Side-chain changes in a minibinder against an ethanolamine utilization protein

The binder covered an arginine-rich surface of an ethanolamine utilization protein from Oscillospiraceae, made up of helical segments, a short strand and the glycine-rich tail that followed it.

Target sequence: MRLEWRGRTLVITWLPVGAMGRLAAMAPASPGETEVLAALLAGARVCLERKALEYRLYRRTAPPSIYRRCLALERQLREMGICVAGTGGR

Starting binder, 88 residues: MLEELVKELKKYGVSDERLAKLIADMEKLAAKRLDEDYLFILLYNANMDVLEDSIAENGLEKVSDEEVSAAEKFVDNFVLEYVKEKLS

Predicted structure:
Amino acid sequence: MRLEWRGRTLVITWLPVGAMGRLAAMAPASPGETEVLAALLAGARVCLERKALEYRLYRRTAPPSIYRRCLALERQLREMGICVAGTGGR
Amino acid sequence: MLEELVKELKKYGVSDERLAKLIADMEKLAAKRLDEDYLFILLYNANMDVLEDSIAENGLEKVSDEEVSAAEKFVDNFVLEYVKEKLS
């Protein structure tokens, strides 16, 4: 995964499918995943753009069942406090 | 304004039941005292969830990447105008 601090906001600029699943399970396996969870637990602002979500590259090729699982994982990350911005970057 | 949203989302197979729930959720969110940018994000994501669930259910291969991009842009613009109207 790729991360940037932009001021006091931790921005996820690339989120692989595996990292998305591990974050949602609170089971970090890398320094980046650990940093994201630590930021969330500390009440820091954590954001990503929808384009940073790797699973979206597989929309036309993935079986519907696994793609719908990815949709659910993104929603879980939003419930955990990750701000997922649309194309407008609001 | 909501009629345009309903028309657009129905193009992607969104059921009347899901549309009714989405609209109710949008009105509920708009009634809160939320920050404008936060309200936009919540409304945008609520609409995108409904759209993407329907696309995944009706056949991912049946909707081109260009059609998805156009639908995302429509939702972005619609939510922006909806937030402006509700906060004016």
């Amino acid at each position: 995964m790729r991360l940037e601090w932009r001021g006091r906001t931790l921005v996820i600029t690339w989120l692989p499918v595996g990292a998305m699943g591990r974050l949602a399970a609170m089971a970090p396996a890398s320094p980046g995943e650990t940093e994201v969870l630590a930021a969330l637990l500390a009440g820091a602002r954590v954001c990503l753009e929808r384009k940073a979500l790797e699973y979206r590259l597989y929309r036309r090729t993935a079986p519907p069942s696994i793609y719908r699982r990815c949709l659910a994982l993104e929603r879980q990350l939003r419930e955990m406090g990750i701000c997922v911005a649309g194309t407008g970057g609001r | 304004m909501l009629e345009e949203l309903v028309k657009e989302l129905k193009k992607y197979g969104v059921s009347d039941e899901r549309l009714a729930k989405l609209i109710a959720d949008m009105e509920k969110l708009a009634a809160k005292r939320l920050d404008e940018d936060y309200l936009f994000i919540l409304l945008y994501n609520a609409n995108m969830d409904v759209l993407e669930d329907s696309i995944a259910e009706n056949g991912l291969e049946k909707v081109s990447d260009e059609e998805v991009s156009a639908a995302e842009k429509f939702v972005d613009n619609f939510v922006l105008e909806y937030v402006k109207e509700k906060l004016s």

All structures here were modeled, and the effects on binding were estimated from them without any experimental test.

F40W+E72A was predicted to be very harmful. In the starting binder, Phe40 on helix 3 lay against target Arg90, and Glu72 on helix 4 grazed target Arg56. The variant could not be placed reliably, so neither change could be singled out.

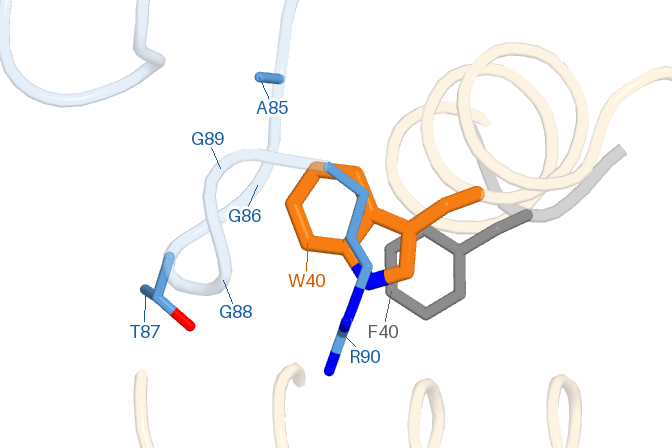
F40W overlaid on the earlier pose near target Ala85 to Arg90, with the old side chain gray, the new one orange and target residues blue. Here and below, any dashes link polar atoms that lie close in one sampled model; a bond that most other predictions lack is treated as absent in the text.

V63Y was predicted to be helpful. This binder loop position hydrogen-bonded to target Arg59 and Arg60 through its backbone with either side chain. The gains came elsewhere: binder Glu72 formed a salt bridge with target Arg56, binder Asp76 bonded to the backbone of target Thr87, and binder Phe40 met target Gly88. Tyrosine may therefore have acted indirectly, by adjusting how the binder sat. This became the best design so far.

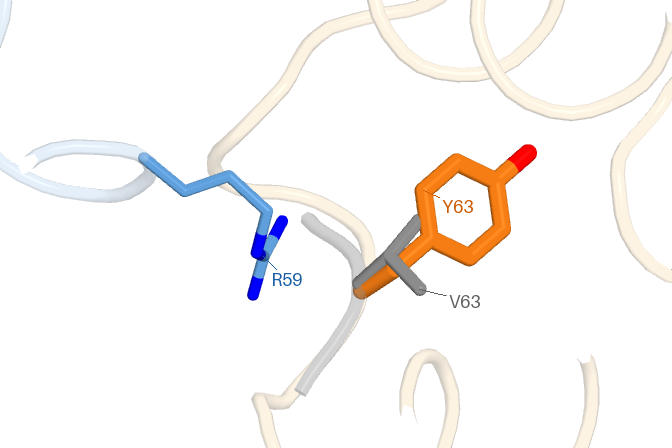
V63Y beside target Arg59.

With Tyr63 retained, E72W was predicted to be strongly harmful. The binder lost its salt bridge from Glu72 to target Arg56 and took up a different pose, with the tryptophan against target Arg78. The charge pair had probably helped to locate helix 4.

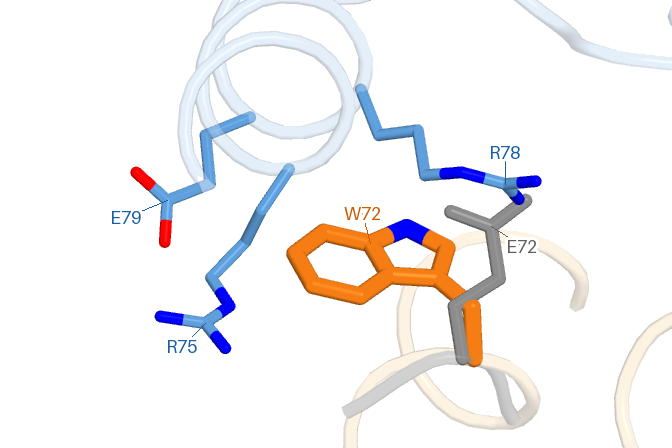
E72W near target Arg75, Arg78 and Glu79, with the old binder overlaid on the new pose.

The prediction for S64H, in the binder loop, was harmful. Serine and histidine both only brushed target Arg59 and Arg60, while binder Phe40 moved from target Gly88 to Arg90. The local contacts did not explain the loss.

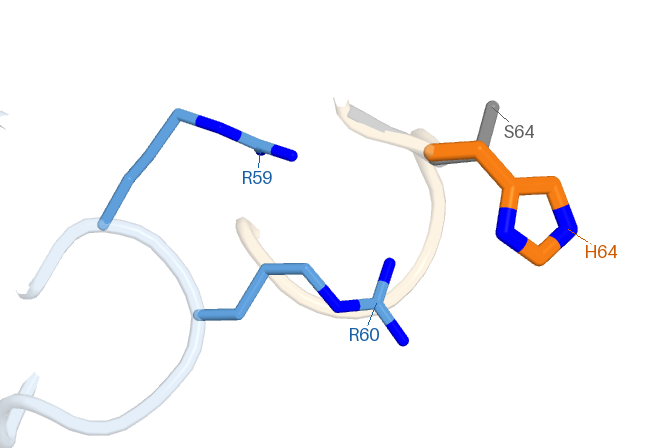
S64H beside target Arg59 and Arg60.

N45D was predicted to be very harmful. Binder Asn45, on helix 3, had rested against target Arg78 and hydrogen-bonded to the backbone of target Val84; with aspartate, no dependable placement emerged. Aspartate is similar in size but lacks the amide's hydrogen-bond donor, which may have mattered more than adding negative charge near arginines.

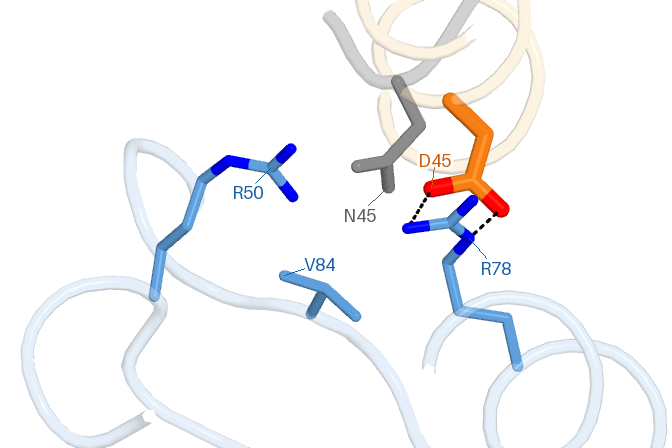
N45D among target Arg50, Arg78 and Val84.

L60M came out as harmful in the prediction. Leu60 in the binder loop had touched target Tyr67 and made a backbone hydrogen bond to target Arg59. Methionine lay against both but lost that bond, a plausible cause of the decline. Binder Phe40 again moved from target Gly88 to Arg90.

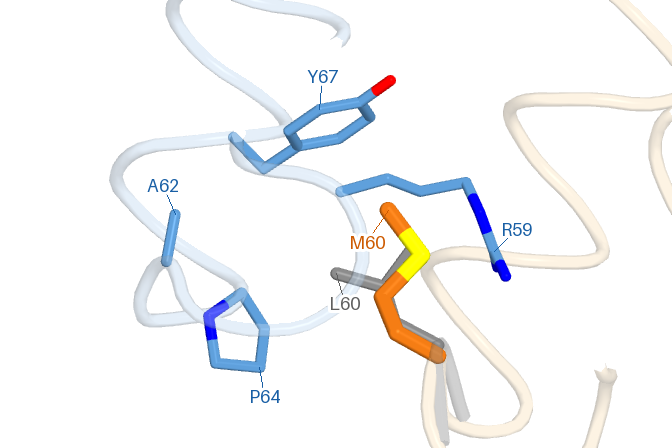
L60M near target Arg59, Pro64 and Tyr67.

A helpful effect was predicted for F40Y. Where the binder's phenylalanine had simply leaned on target Gly88, tyrosine hydrogen-bonded to the backbone of target Gly86 and lay against Gly89. Binder Tyr44 also reached target Ala85, although binder Asp76 lost its packing against target Thr87. Glycine leaves the backbone accessible, which likely suited a ring carrying a hydroxyl. The best design so far now held V63Y+F40Y.

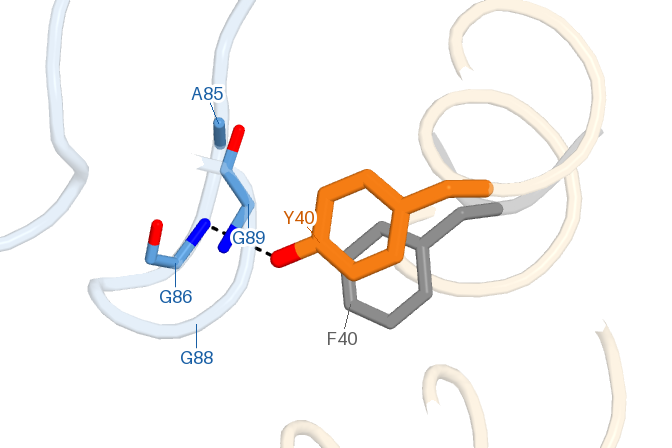
F40Y beside target Ala85, Gly86, Gly88 and Gly89.

I55K was predicted to be harmless, with no real gain, and was not kept. Either side chain on helix 3 hardly reached target Arg59. A new salt bridge from binder Asp65 to target Arg60 may have offset the links lost from binder Tyr44 to target Arg50 and from binder Glu52 to target Arg56.

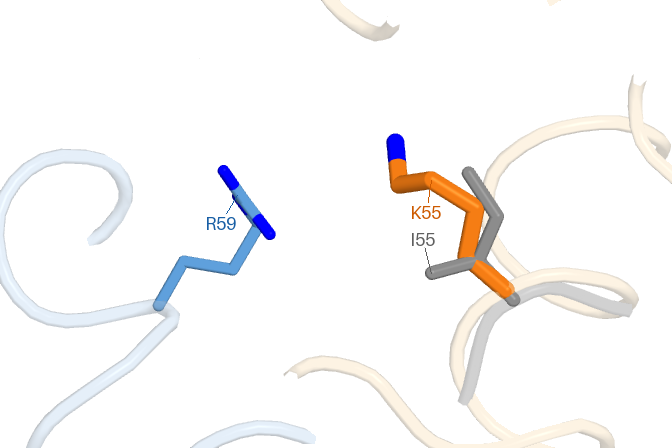
I55K near target Arg59.

For Y44R, the predicted effect was severely harmful. Binder Tyr44, on helix 3, had hydrogen-bonded to target Arg50 and covered target Ala85 and Gly86. Arginine found backbone bonds to target Val84 and Arg90, but brought positive charge close to Arg50, and binder Asn45 lost its own bond to Val84. Repulsion and that disruption probably outweighed the new bonds.

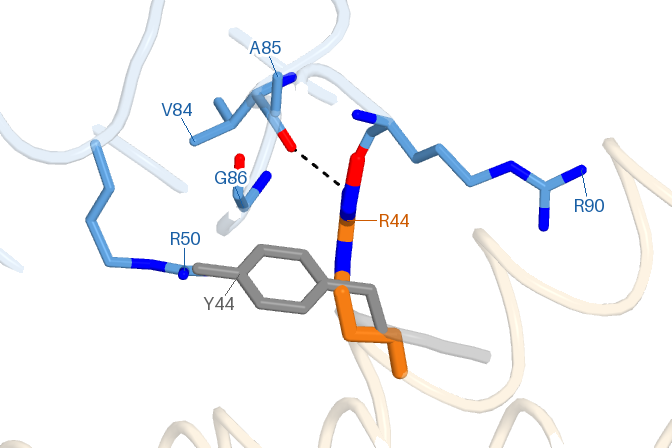
Y44R among target Arg50, Val84, Ala85 and Arg90.

N45Q+D65N was predicted to be very harmful. The binder shifted, and its longer Gln45 met target Tyr67 and Leu71 in place of Arg50, Arg78 and Val84. On helix 4, binder Asp65 had formed a salt bridge with target Arg59, whereas neutral Asn65 kept no consistent contact. Either change could have been responsible.

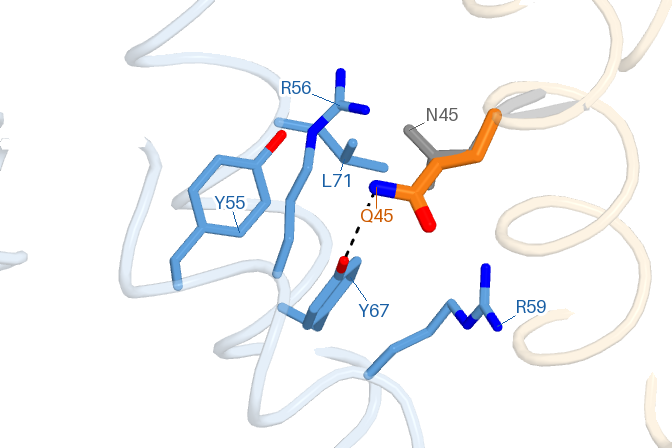
N45Q near target Tyr67 and Leu71, with the old binder overlaid on the new pose.

L60S+L80K was predicted to be very helpful. Binder Ser60 gave up leucine's contacts with target Pro64 and Tyr67, but kept the backbone bond to target Arg59 and settled against that residue. On helix 4, binder Lys80 hydrogen-bonded to the backbone of target Thr87, where leucine had only touched target Gly88. Polar residues may have suited both sites, though their contributions were not separated. The gain came despite binder Glu52 approaching the like-charged target Glu74 and binder Asp76 losing its bond to the Gly88 backbone. Both changes joined the best design so far.

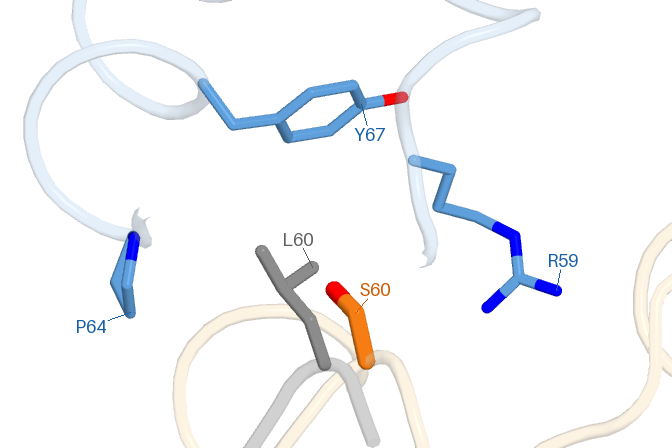
L60S beside target Arg59, Pro64 and Tyr67.

On that background, D53Y was predicted to be strongly harmful. This helix 3 position traded a salt bridge with target Arg75 for contact with target Arg68. Binder Asn45 also lost its bond to target Arg50, and binder Asp49 its packing against Arg75. An aromatic contact was apparently a poor substitute for the charge pair.

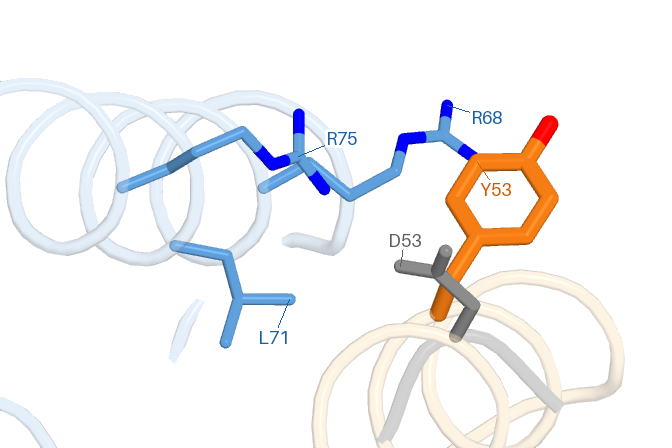
D53Y near target Arg68, Leu71 and Arg75.

A very harmful effect was predicted for S60E+V68L. Binder Glu60 touched target Arg59 and Tyr67 but lacked serine's backbone bond, while binder position 68 lay against Arg59 as either valine or leucine. The missing bond echoed L60M, although the extra bulk at 68 could also have contributed.

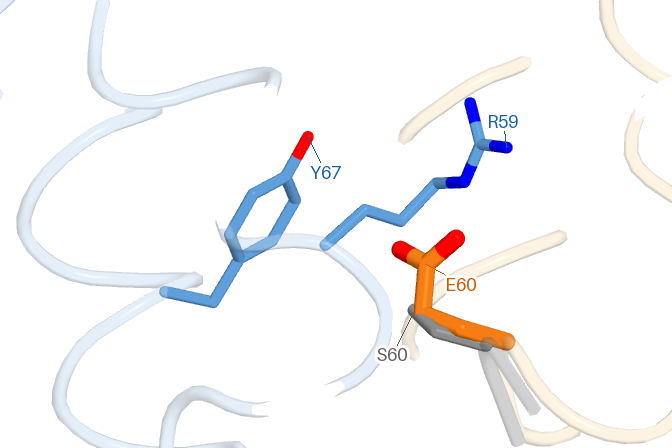
S60E beside target Arg59 and Tyr67.

Y44Q was predicted to be harmful. Glutamine bonded to the backbone of target Gly86 but gave up tyrosine's contacts with target Arg50 and Ala85. Binder Tyr40 and Ile41 also left Ala85, and Tyr40 lost its bond to Gly86. Since even a neutral replacement fell short, the tyrosine itself seemed to matter.

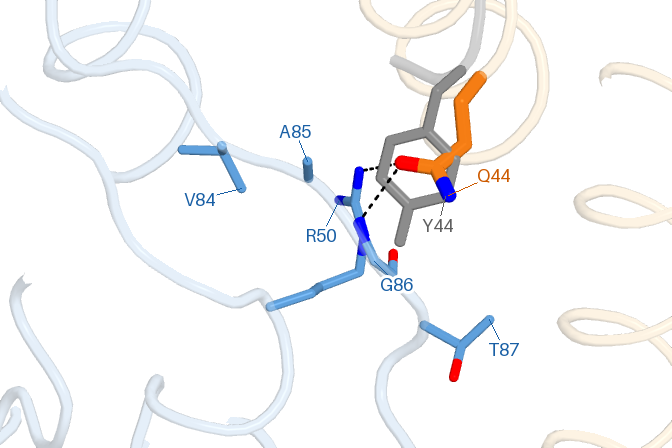
Y44Q among target Arg50, Ala85 and Gly86.

D37E was harmless in the prediction, leaving the best design so far unchanged. Binder Asp37, on helix 3, had scarcely reached target Arg90. The longer glutamate bonded to that residue's backbone and formed a salt bridge with target Arg45. Why these added contacts brought no benefit was unclear.

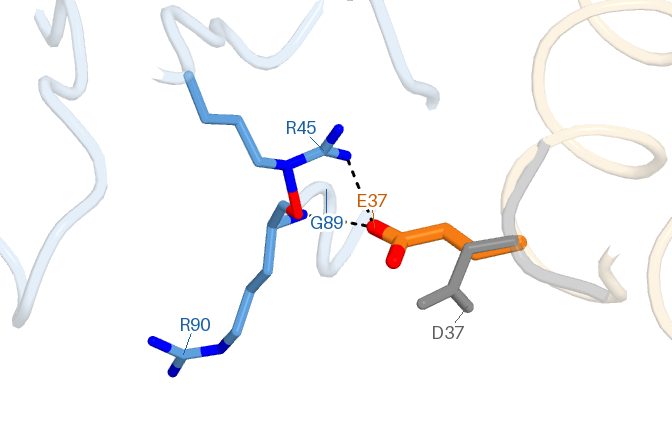
D37E near target Arg45, Gly89 and Arg90.

D76H was predicted to be severely harmful. Binder Asp76, on helix 4, had lain against target Gly86 and bonded to the backbone of target Thr87; histidine merely rested on target Gly88. Binder Tyr40 and Ile41 lost contact with target Ala85 too, suggesting that the aspartate helped hold the target's tail in place.

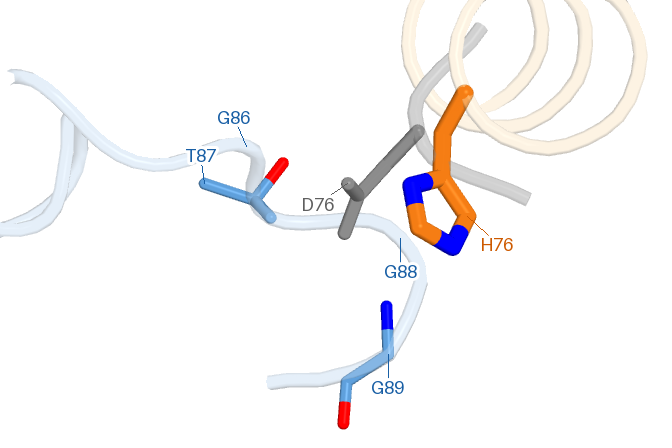
D76H beside target Gly86 to Gly89.

For D76Y, the prediction was likewise very harmful. The tyrosine only skimmed target Gly88, the same Ala85 contacts disappeared, and binder Tyr44 lost its bond to target Arg50. Neither ring reproduced the small aspartate's bond to the target backbone, which may explain both results.

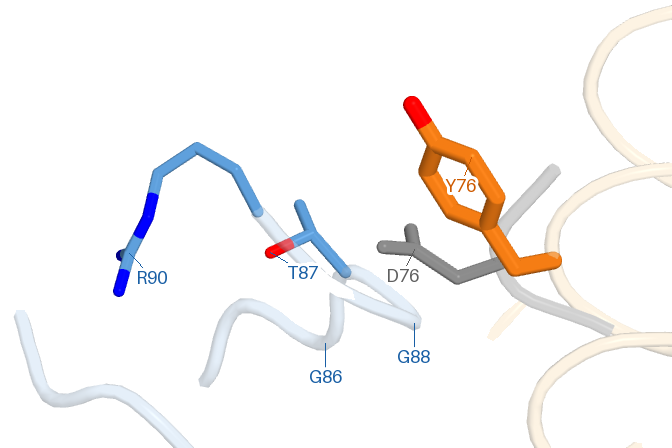
D76Y near target Gly86, Thr87, Gly88 and Arg90.

E72Y was predicted to be strongly harmful. The salt bridge to target Arg56 vanished, and the binder adopted another pose with the tyrosine against target Arg50, Val84 and Ala85. As with tryptophan, new packing apparently could not replace the glutamate's anchoring role.

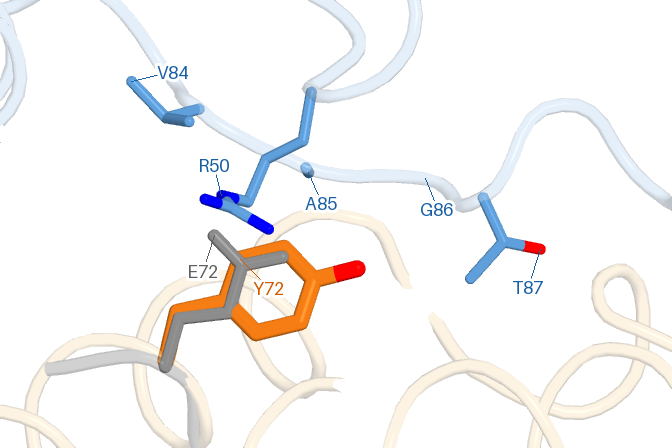
E72Y near target Arg50, Val84 and Ala85, with the old binder overlaid on the new pose.

The predicted effect of I41R+D49K, both on helix 3, was very harmful. Binder Ile41 had covered target Ala85, whereas arginine only grazed target Arg78. Binder Lys49 still touched target Arg75 but lost aspartate's salt bridges to Arg75 and Arg78. Adding positive charge against this basic patch was probably unfavorable, though neither change was tested alone.

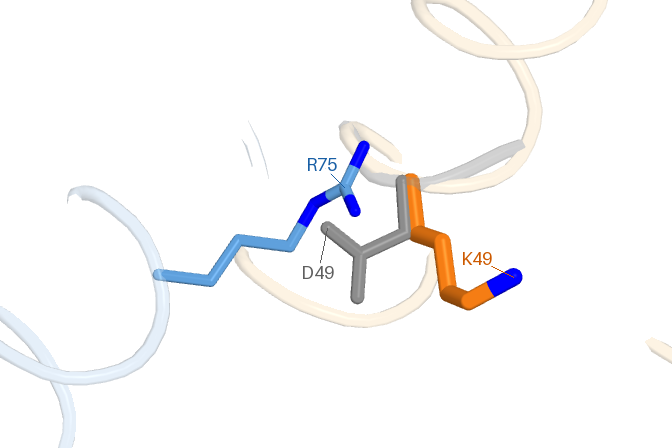
D49K beside target Arg75, with the old binder overlaid on the new pose.

The best design overall carried F40Y+L60S+V63Y+L80K. It was predicted to be far better than the start, and its interface was modeled with confidence.

Final binder: MLEELVKELKKYGVSDERLAKLIADMEKLAAKRLDEDYLYILLYNANMDVLEDSIAENGSEKYSDEEVSAAEKFVDNFVKEYVKEKLS

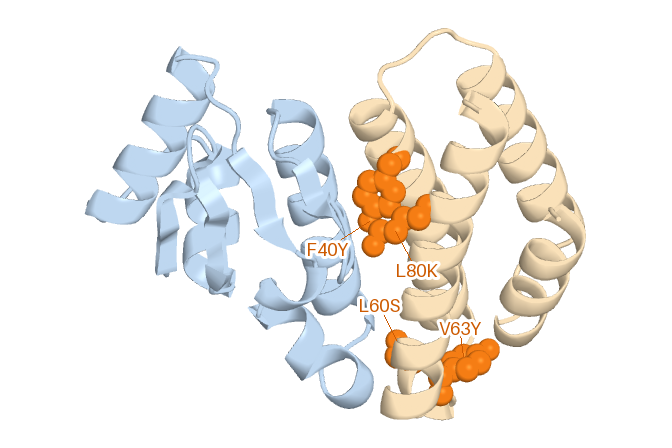
The final complex, with the target pale blue, the binder pale orange and the side chains that differ from the start as orange spheres.

The predictions favored a binder that met the target's arginines with well-placed acids: Asp49 against target Arg75 and Arg78, Asp53 against target Arg75, Glu52 against target Arg50 and Arg56, Asp65 against target Arg59, and Glu72 against target Arg56. Of these, single changes directly supported Asp53 and Glu72. Along the target's strand and tail, they favored hydrogen bonds to the backbone from binder Tyr40, Asn45, Asp76 and Lys80, with binder Ile41 and Tyr44 covering target Ala85. In the binder loop, they favored tyrosine at 63 and a residue at 60, such as serine, that preserved the backbone bond to target Arg59.

They weighed against aromatic rings in place of the binder's acids at 53, 72 and 76, against replacing Tyr44 or Asn45, and against positive charge facing target Arg50 or, less certainly, Arg75. Extra negative charge was not enough by itself: even on this basic surface, the favored designs kept specific salt bridges and backbone hydrogen bonds together.